Q: The target is a stress-response A/B barrel domain-containing protein from Actinomycetes.

Target sequence: MTIRHIVLFKLKSGIEPDDPRVLSAMAMSRSHGKHIDEIQEWWAGPDVSRRDISYDFAVEGVFADMDAVARYAVHAHHQQGVALWRELATWVVVDLDERFAAQETD

Starting nanobody, numbered sequentially: QVQLQESGGGLVQPGGSLRLSCAASGSIFSIKDMGWYRQAPGKQREPVAISLSGGVLFYAEPVKGRFTISRDNAQNKVYLQMNSLKPEDTAVYYCWLLFRGSSKGSWGQGTQVTVSS

A model of the two together, with the target as the first chain:
Amino acid sequence: MTIRHIVLFKLKSGIEPDDPRVLSAMAMSRSHGKHIDEIQEWWAGPDVSRRDISYDFAVEGVFADMDAVARYAVHAHHQQGVALWRELATWVVVDLDERFAAQETD
Amino acid sequence: QVQLQESGGGLVQPGGSLRLSCAASGSIFSIKDMGWYRQAPGKQREPVAISLSGGVLFYAEPVKGRFTISRDNAQNKVYLQMNSLKPEDTAVYYCWLLFRGSSKGSWGQGTQVTVSS
Repeated sequence: MTIRHIVLFKLKSGIEPDDPRVLSAMAMSRSHGKHIDEIQEWWAGPDVSRRDISYDFAVEGVFADMDAVARYAVHAHHQQGVALWRELATWVVVDLDERFAAQETD
Repeated sequence: QVQLQESGGGLVQPGGSLRLSCAASGSIFSIKDMGWYRQAPGKQREPVAISLSGGVLFYAEPVKGRFTISRDNAQNKVYLQMNSLKPEDTAVYYCWLLFRGSSKGSWGQGTQVTVSS
């Protein structure tokens, strides 16, 4: 079951989007796609809407299955990203069956 | 009140080395987090190297293996050793420090590094 993995990051109180640590964390997260073989497709970027309900940064990846997501989660390159984000943001995750990505339904 | 001053920039040939220093005045608190950032003409400021408390390090891909961030906690100084310099490393380099007890970090004034034959 192909998985679309989506993560939304919200900066903690007092952390600004231009904080140098945030810039480094975003750069690290953006680079996961070329360093982690389990990732089939990768997108990462900052929020541009700046609405009250908006998060600040997002990543989106496609994986072959949940076992691939699990290997990505413990991958050293991903864990460096987690370490950079740990004091800067909180985040929420959803893992979707790829068939829900606006594909033709049965 | 905290003032940061970079030094050690200048003109160097490709393949050369420079060591940047960042000295803080106006604060006696220890450094929590630190980093080096650079800005080339017409480009946005980008991360080069960052060291967070707990030993967390980040190096940007173009500098990995060539640059090393370090600190002297007794003197409240931070360093960037730059080896195997390339023309694309030409930029103004800024240090950034966050001191314990502060909610906001401080930027240095920047030092020019020019790599040209």

A: All structures and effects of mutations here are inferred from computer predictions, not measured.

Q: If Lys32His is made in the binder's CDR1, is the result a stronger or weaker predicted binder?

A: Much weaker. Lys32 forms a salt bridge with the target's Glu87, despite lying near the like-charged Arg21. The mutant has no reliable modelled pose. Histidine is shorter and mostly neutral, so it probably cannot replace that charge pair. The starting design remains the incumbent.

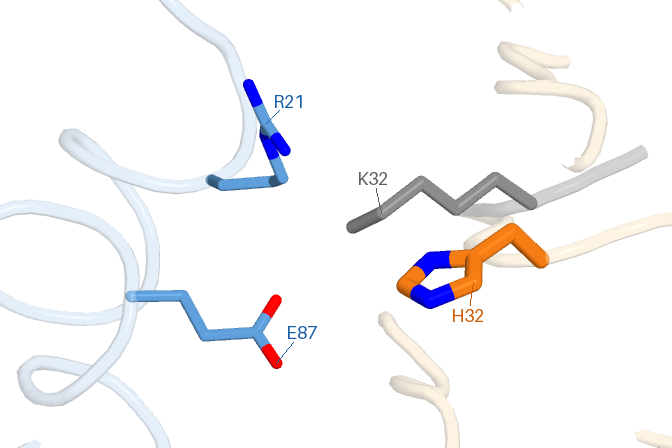
Lys32His beside the target's Arg21 and Glu87, with the old side chain gray, the new one orange and target residues blue. Throughout, dashed lines are the polar contacts of just the one model drawn; only those that persist from model to model count as bonds in the text.

Q: Is Val56Pro, in CDR2, predicted to be deleterious to binding?

A: Yes, severely. Val56 rests against the target's Ala83 and Leu84, whereas the mutant cannot be placed with confidence. Proline restricts the backbone, which may disturb the hydrogen bond from the neighboring Leu57 backbone to the target's Gln80.

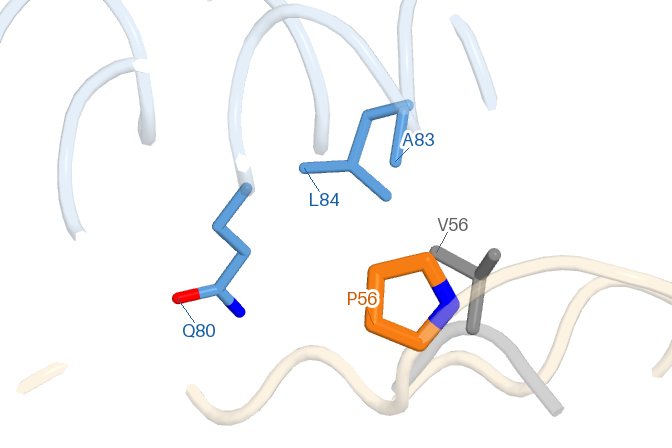
Val56Pro laid onto the earlier design's pose, with the target's Gln80, Ala83 and Leu84.

Q: Does Leu52Gly, also in CDR2, show enhanced predicted affinity over the incumbent?

A: No, it is greatly diminished. Leu52 touches both Arg21 and Leu84 of the target, and no dependable pose emerges without it. Glycine removes that nonpolar bridge and probably loosens the loop as well.

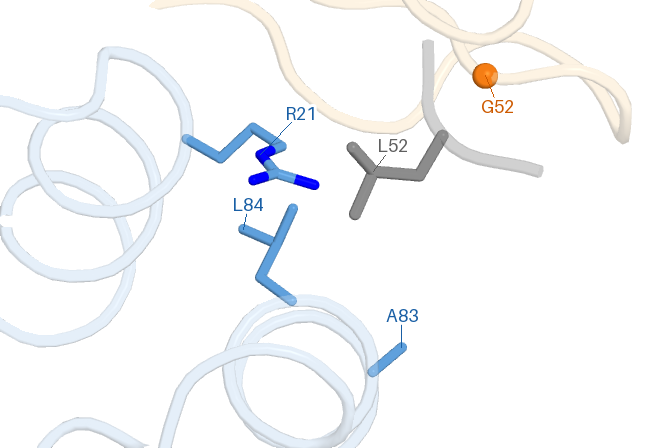
Leu52Gly with the target's Arg21, Ala83 and Leu84.

Q: What outcome for binding would you anticipate from Ile50Leu in CDR2?

A: A predicted improvement, making this mutant the incumbent. Both side chains lie against the target's Arg21 and Ser24, so no new partner explains the gain. Leucine has the same size but branches farther from the backbone, and may fit this helix face better.

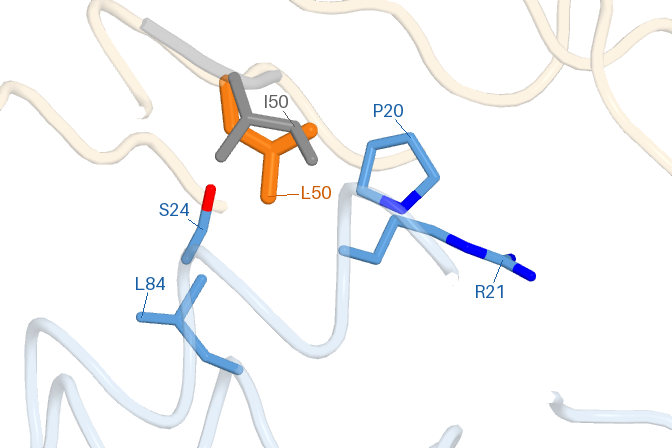
Ile50Leu with the target's Pro20, Arg21, Ser24 and Leu84.

Q: Does Leu50Tyr strengthen or weaken the modelled complex?

A: It weakens it greatly. Leucine's contacts with the target's Arg21 and Ser24 give way to an uncertain pose. The rigid tyrosine ring is plausibly too large for this space, and Leu50 stays.

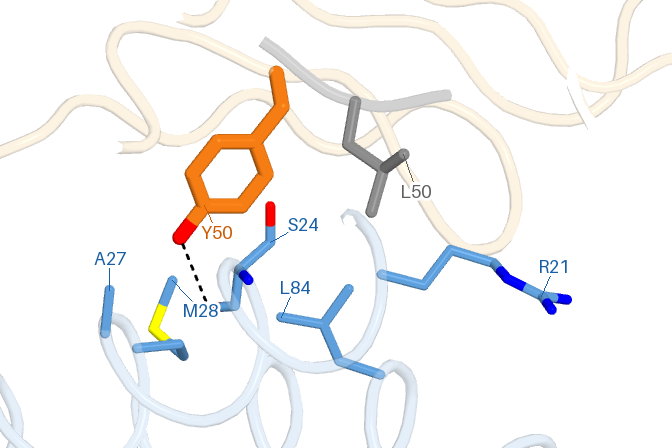
Leu50Tyr with the target's Arg21, Ser24, Ala27, Met28 and Leu84.

Q: Would you call Val56Ile a stronger or weaker predicted binder?

A: Neither; it is comparable, so Val56 stays. Valine touches the target's Ala83 and Leu84, while isoleucine touches only Ala83. Both branch next to the backbone, which may preserve the local shape in a way proline cannot.

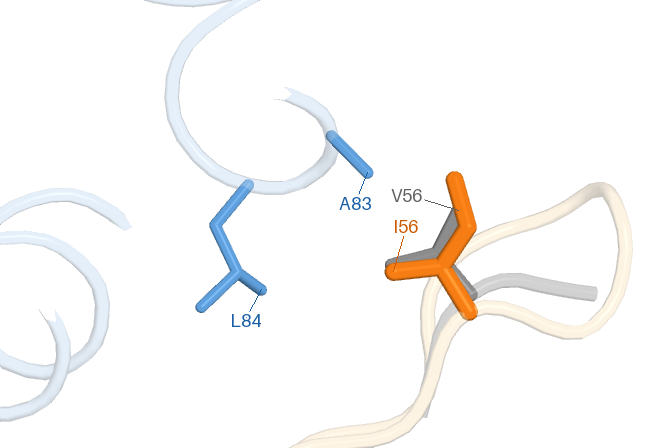
Val56Ile with the target's Ala83 and Leu84.

Q: Is Asp33Glu, in CDR1, expected to harm binding?

A: Yes, badly. Asp33 nestles against the target's Arg21 and forms a salt bridge with it, while also lying near the like-charged Glu87. The mutant has no trustworthy pose. Glutamate keeps the charge, so length is the likely problem: its carboxylate may overshoot Arg21 or come too near Glu87.

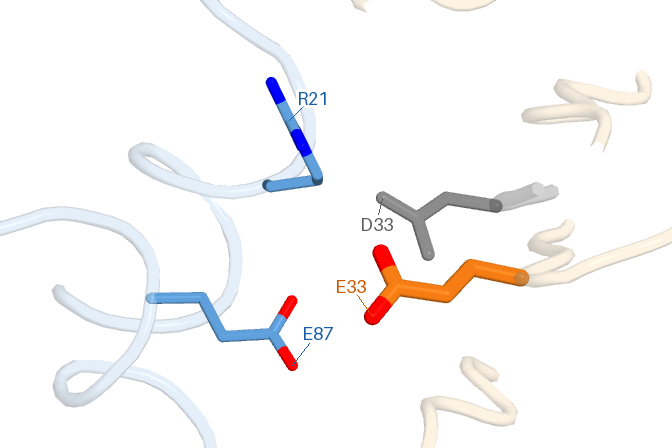
Asp33Glu with the target's Arg21 and Glu87.

Q: Does Phe58Leu, in CDR2, raise predicted affinity above the incumbent's?

A: No, it lowers it sharply. Phe58 spans the target's Ser24, Ala27, Met28 and Leu84, whereas the leucine mutant finds no convincing placement. Being hydrophobic is apparently not enough to stand in for the ring.

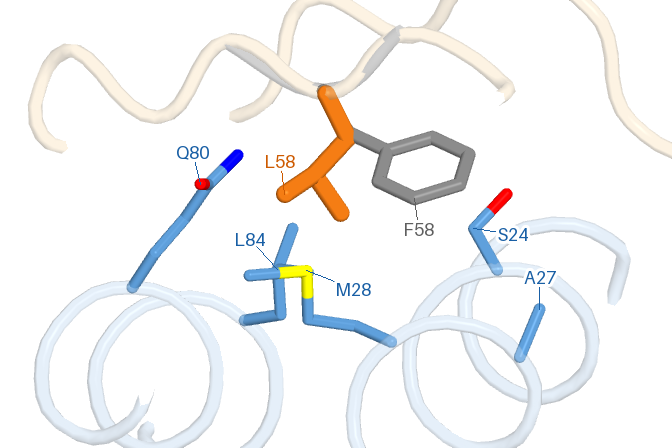
Phe58Leu laid onto the earlier design's pose, with the target's Ser24, Ala27, Met28, Gln80 and Leu84.

Q: What would you anticipate from Phe58Val?

A: A steep decline in predicted binding. Of the ring's partners, valine keeps only Leu84. Elsewhere, the binder's Pro47 loses the target's Leu23, Leu50 loses Arg21 and Leu52 loses Leu84. That spread suggests the binder sits differently across the whole site.

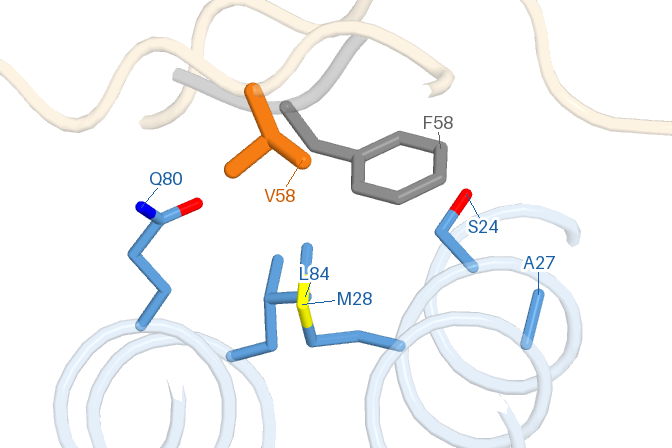
Phe58Val with the target's Ser24, Ala27, Met28, Gln80 and Leu84.

Q: Does Val56Phe strengthen or weaken the predicted complex?

A: It weakens it markedly. Valine fits against the target's Ala83 and Leu84, but with phenylalanine the pose becomes unreliable. Together with the proline and isoleucine mutants, this suggests a need for a compact, branched side chain.

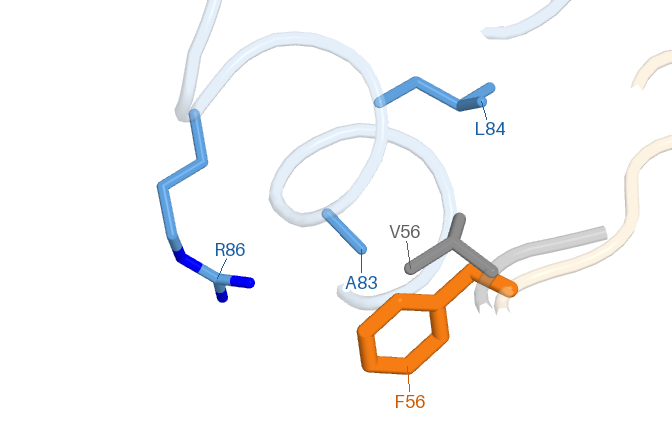
Val56Phe laid onto the earlier design's pose, with the target's Ala83, Leu84 and Arg86.

Q: With Lys32Arg, is the predicted binder stronger or weaker?

A: Neither; it is about level, and Lys32 stays. Arginine keeps both the salt bridge to the target's Glu87 and the proximity to Arg21. The binder's Asp33 is no longer close to Glu87, with no evident benefit. Given the histidine result, a long, positive side chain seems to be what matters.

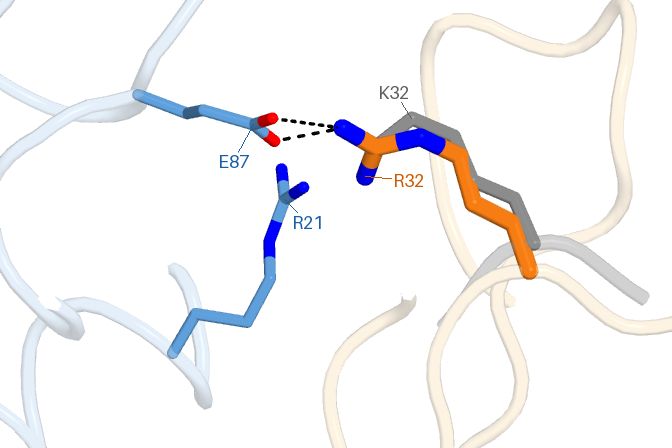
Lys32Arg with the target's Arg21 and Glu87.

Q: Is Leu98Val, in CDR3, deleterious to predicted binding?

A: Yes, strongly. Leucine and valine both only graze the target's Arg21, and the other change, Asp33 no longer lying near Glu87, should if anything help. The contacts do not explain this loss. Leu98 may support the shape of the binder's own loops.

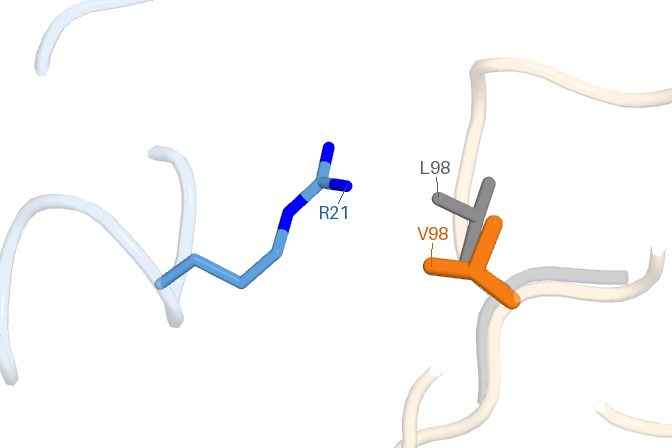
Leu98Val with the target's Arg21.

Q: Does Phe58Asn show enhanced predicted affinity over the incumbent?

A: Yes, enhanced, and it becomes the incumbent with Leu50 retained. Asparagine gives up the target's Ser24, Ala27 and Met28 and keeps only Leu84, which the binder's Val56 stops touching. Valine at 58 keeps that same partner and fares far worse, so these contacts do not account for the gain. Perhaps a flat ring or a polar amide suits this spot better than a branched aliphatic group.

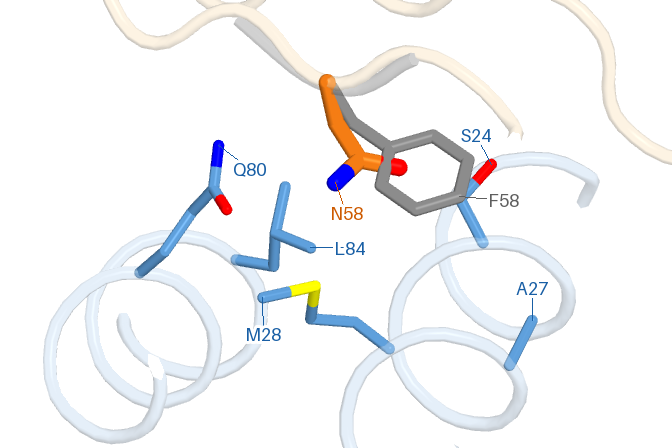
Phe58Asn with the target's Ser24, Ala27, Met28, Gln80 and Leu84.

Q: What do you expect for binding from Phe29Ser in CDR1?

A: A predicted improvement, so Ser29 joins Leu50 and Asn58 in the incumbent. Neither side chain makes lasting contact with the target. The effect is presumably indirect, perhaps through the shape of the loop that carries Lys32 and Asp33.

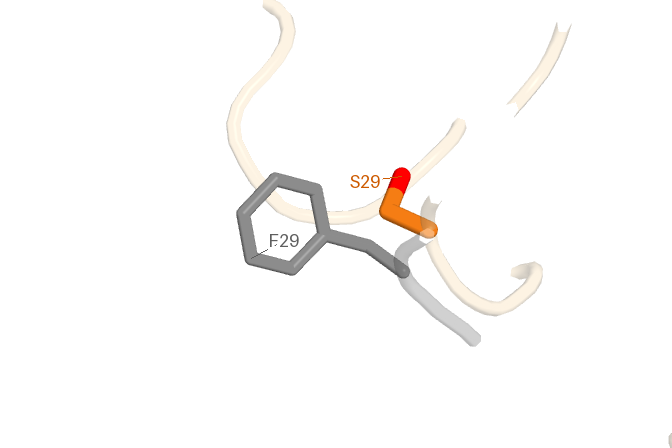
Phe29Ser, with no target residue near enough to be drawn.

Q: Does Leu50Ser strengthen or weaken the modelled complex?

A: It weakens it greatly. In this incumbent Leu50 leans on the target's Arg21, whereas serine merely brushes Ser24. New hydrogen bonds join the binder's Ser53 to the target's Ala83 backbone, and Glu61 to His35. However, the binder's Tyr37 loses Leu23, and the Leu57 backbone loses its bond to Gln80. The new polar links apparently cannot make up for the missing nonpolar bulk and the shifted fit.

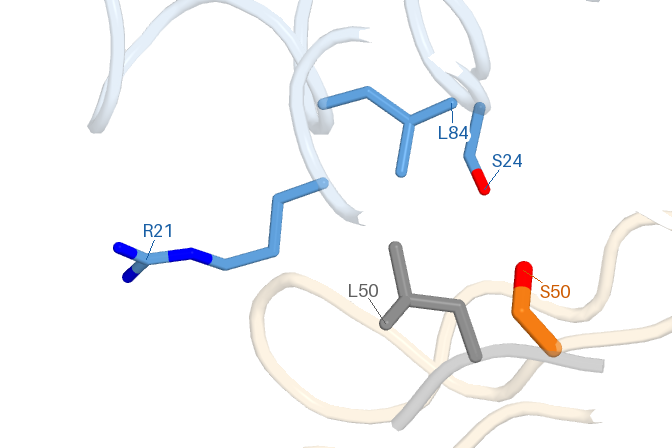
Leu50Ser with the target's Arg21, Ser24 and Leu84.

Q: If Leu50Met is made, is the predicted binder stronger or weaker?

A: Much weaker, although the contacts look richer. Methionine keeps the target's Arg21 and adds Ser24, and the binder's Asn58 gains a hydrogen bond to Gln80. As with serine, though, Tyr37 loses the target's Leu23. Across the side chains tried at 50, the likeliest reading is that leucine's particular size and branching seat the binder best.

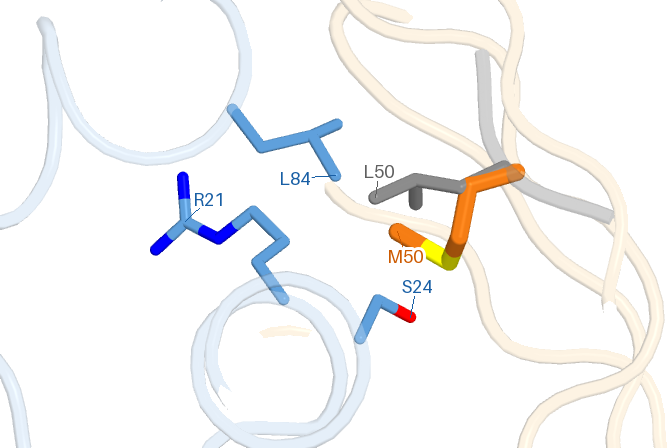
Leu50Met with the target's Arg21, Ser24 and Leu84.

Q: Is Met34Val, in CDR1, predicted to be deleterious?

A: No, it is neutral, and Met34 stays. Neither residue touches the target consistently. This position usually faces a nanobody's core, which may accept either hydrophobic side chain.

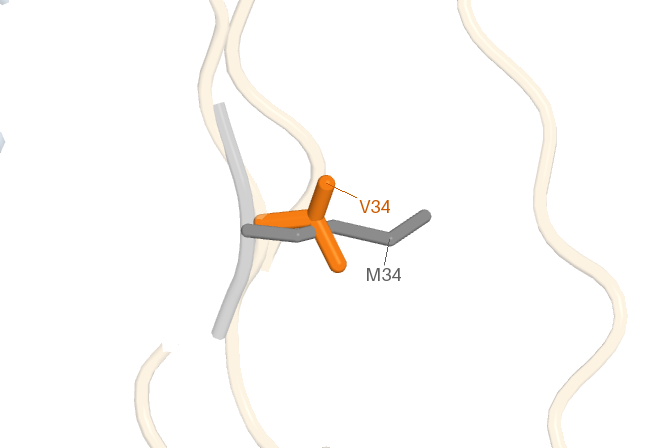
Met34Val, with no target residue near enough to be drawn.

Q: Does Ser103Thr, in CDR3, enhance predicted affinity over the incumbent?

A: No, it is comparable, and Ser103 stays. Both residues only skim Gly14 in a target loop, so the added methyl probably has little to press against.

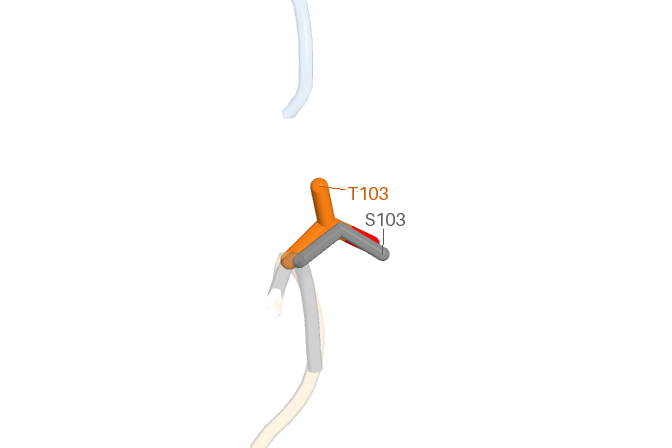
Ser103Thr, with no target residue near enough to be drawn.

Q: Which design is best overall?

A: The one carrying Phe29Ser, Ile50Leu and Phe58Asn. It is predicted to bind far better than the start, though its modelled interface is only moderately certain.

Final sequence: QVQLQESGGGLVQPGGSLRLSCAASGSISSIKDMGWYRQAPGKQREPVALSLSGGVLNYAEPVKGRFTISRDNAQNKVYLQMNSLKPEDTAVYYCWLLFRGSSKGSWGQGTQVTVSS

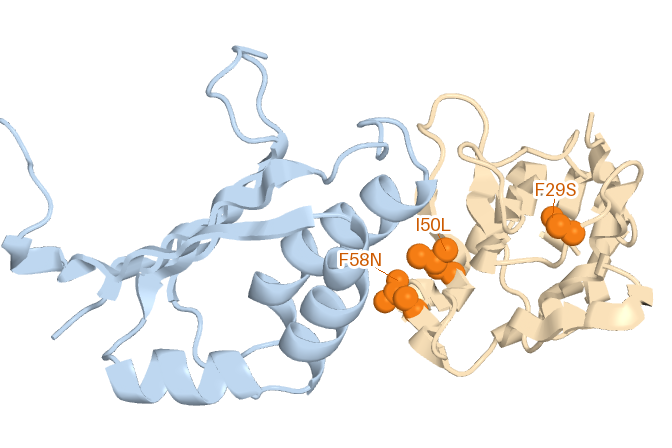
The whole final complex, with the target pale blue, the binder pale orange and side chains that differ from the start as orange spheres.

Q: What does this target want from a binder?

A: The predictions favor close packing on two helical patches, one from Pro20 to Ser24 and the other around Gln80, Ala83 and Leu84. The target's Arg21 is central: the binder's Asp33 pairs with its charge, while Leu50, Leu52 and Trp96 lie against it. Leu52 also reaches the second patch at Leu84, where Asn58 joins it. Val56 covers Ala83, and the Leu57 backbone bonds to Gln80.

Several untested binder positions complete the interface. Tyr37, Trp96 and Trp107 surround the target's Pro20, and Tyr37 hydrogen-bonds to the Pro20 backbone and to Ser24. Tyr37 and Pro47 meet Leu23, and Glu61 rests on His35.

For side chains, the predictions favor a short acid at 33, leucine at 50, 52 and 98, valine or isoleucine at 56, asparagine at 58 and serine at 29. Lysine or arginine suits 32, although the salt bridge to Glu87 is absent from the final model. Positions 34 and 103 tolerate the conservative changes tried.

They disfavor histidine at 32, glutamate at 33, tyrosine, serine or methionine at 50, glycine at 52, proline or phenylalanine at 56, leucine or valine at 58, and valine at 98. Exact shape appears to matter more here than extra contacts.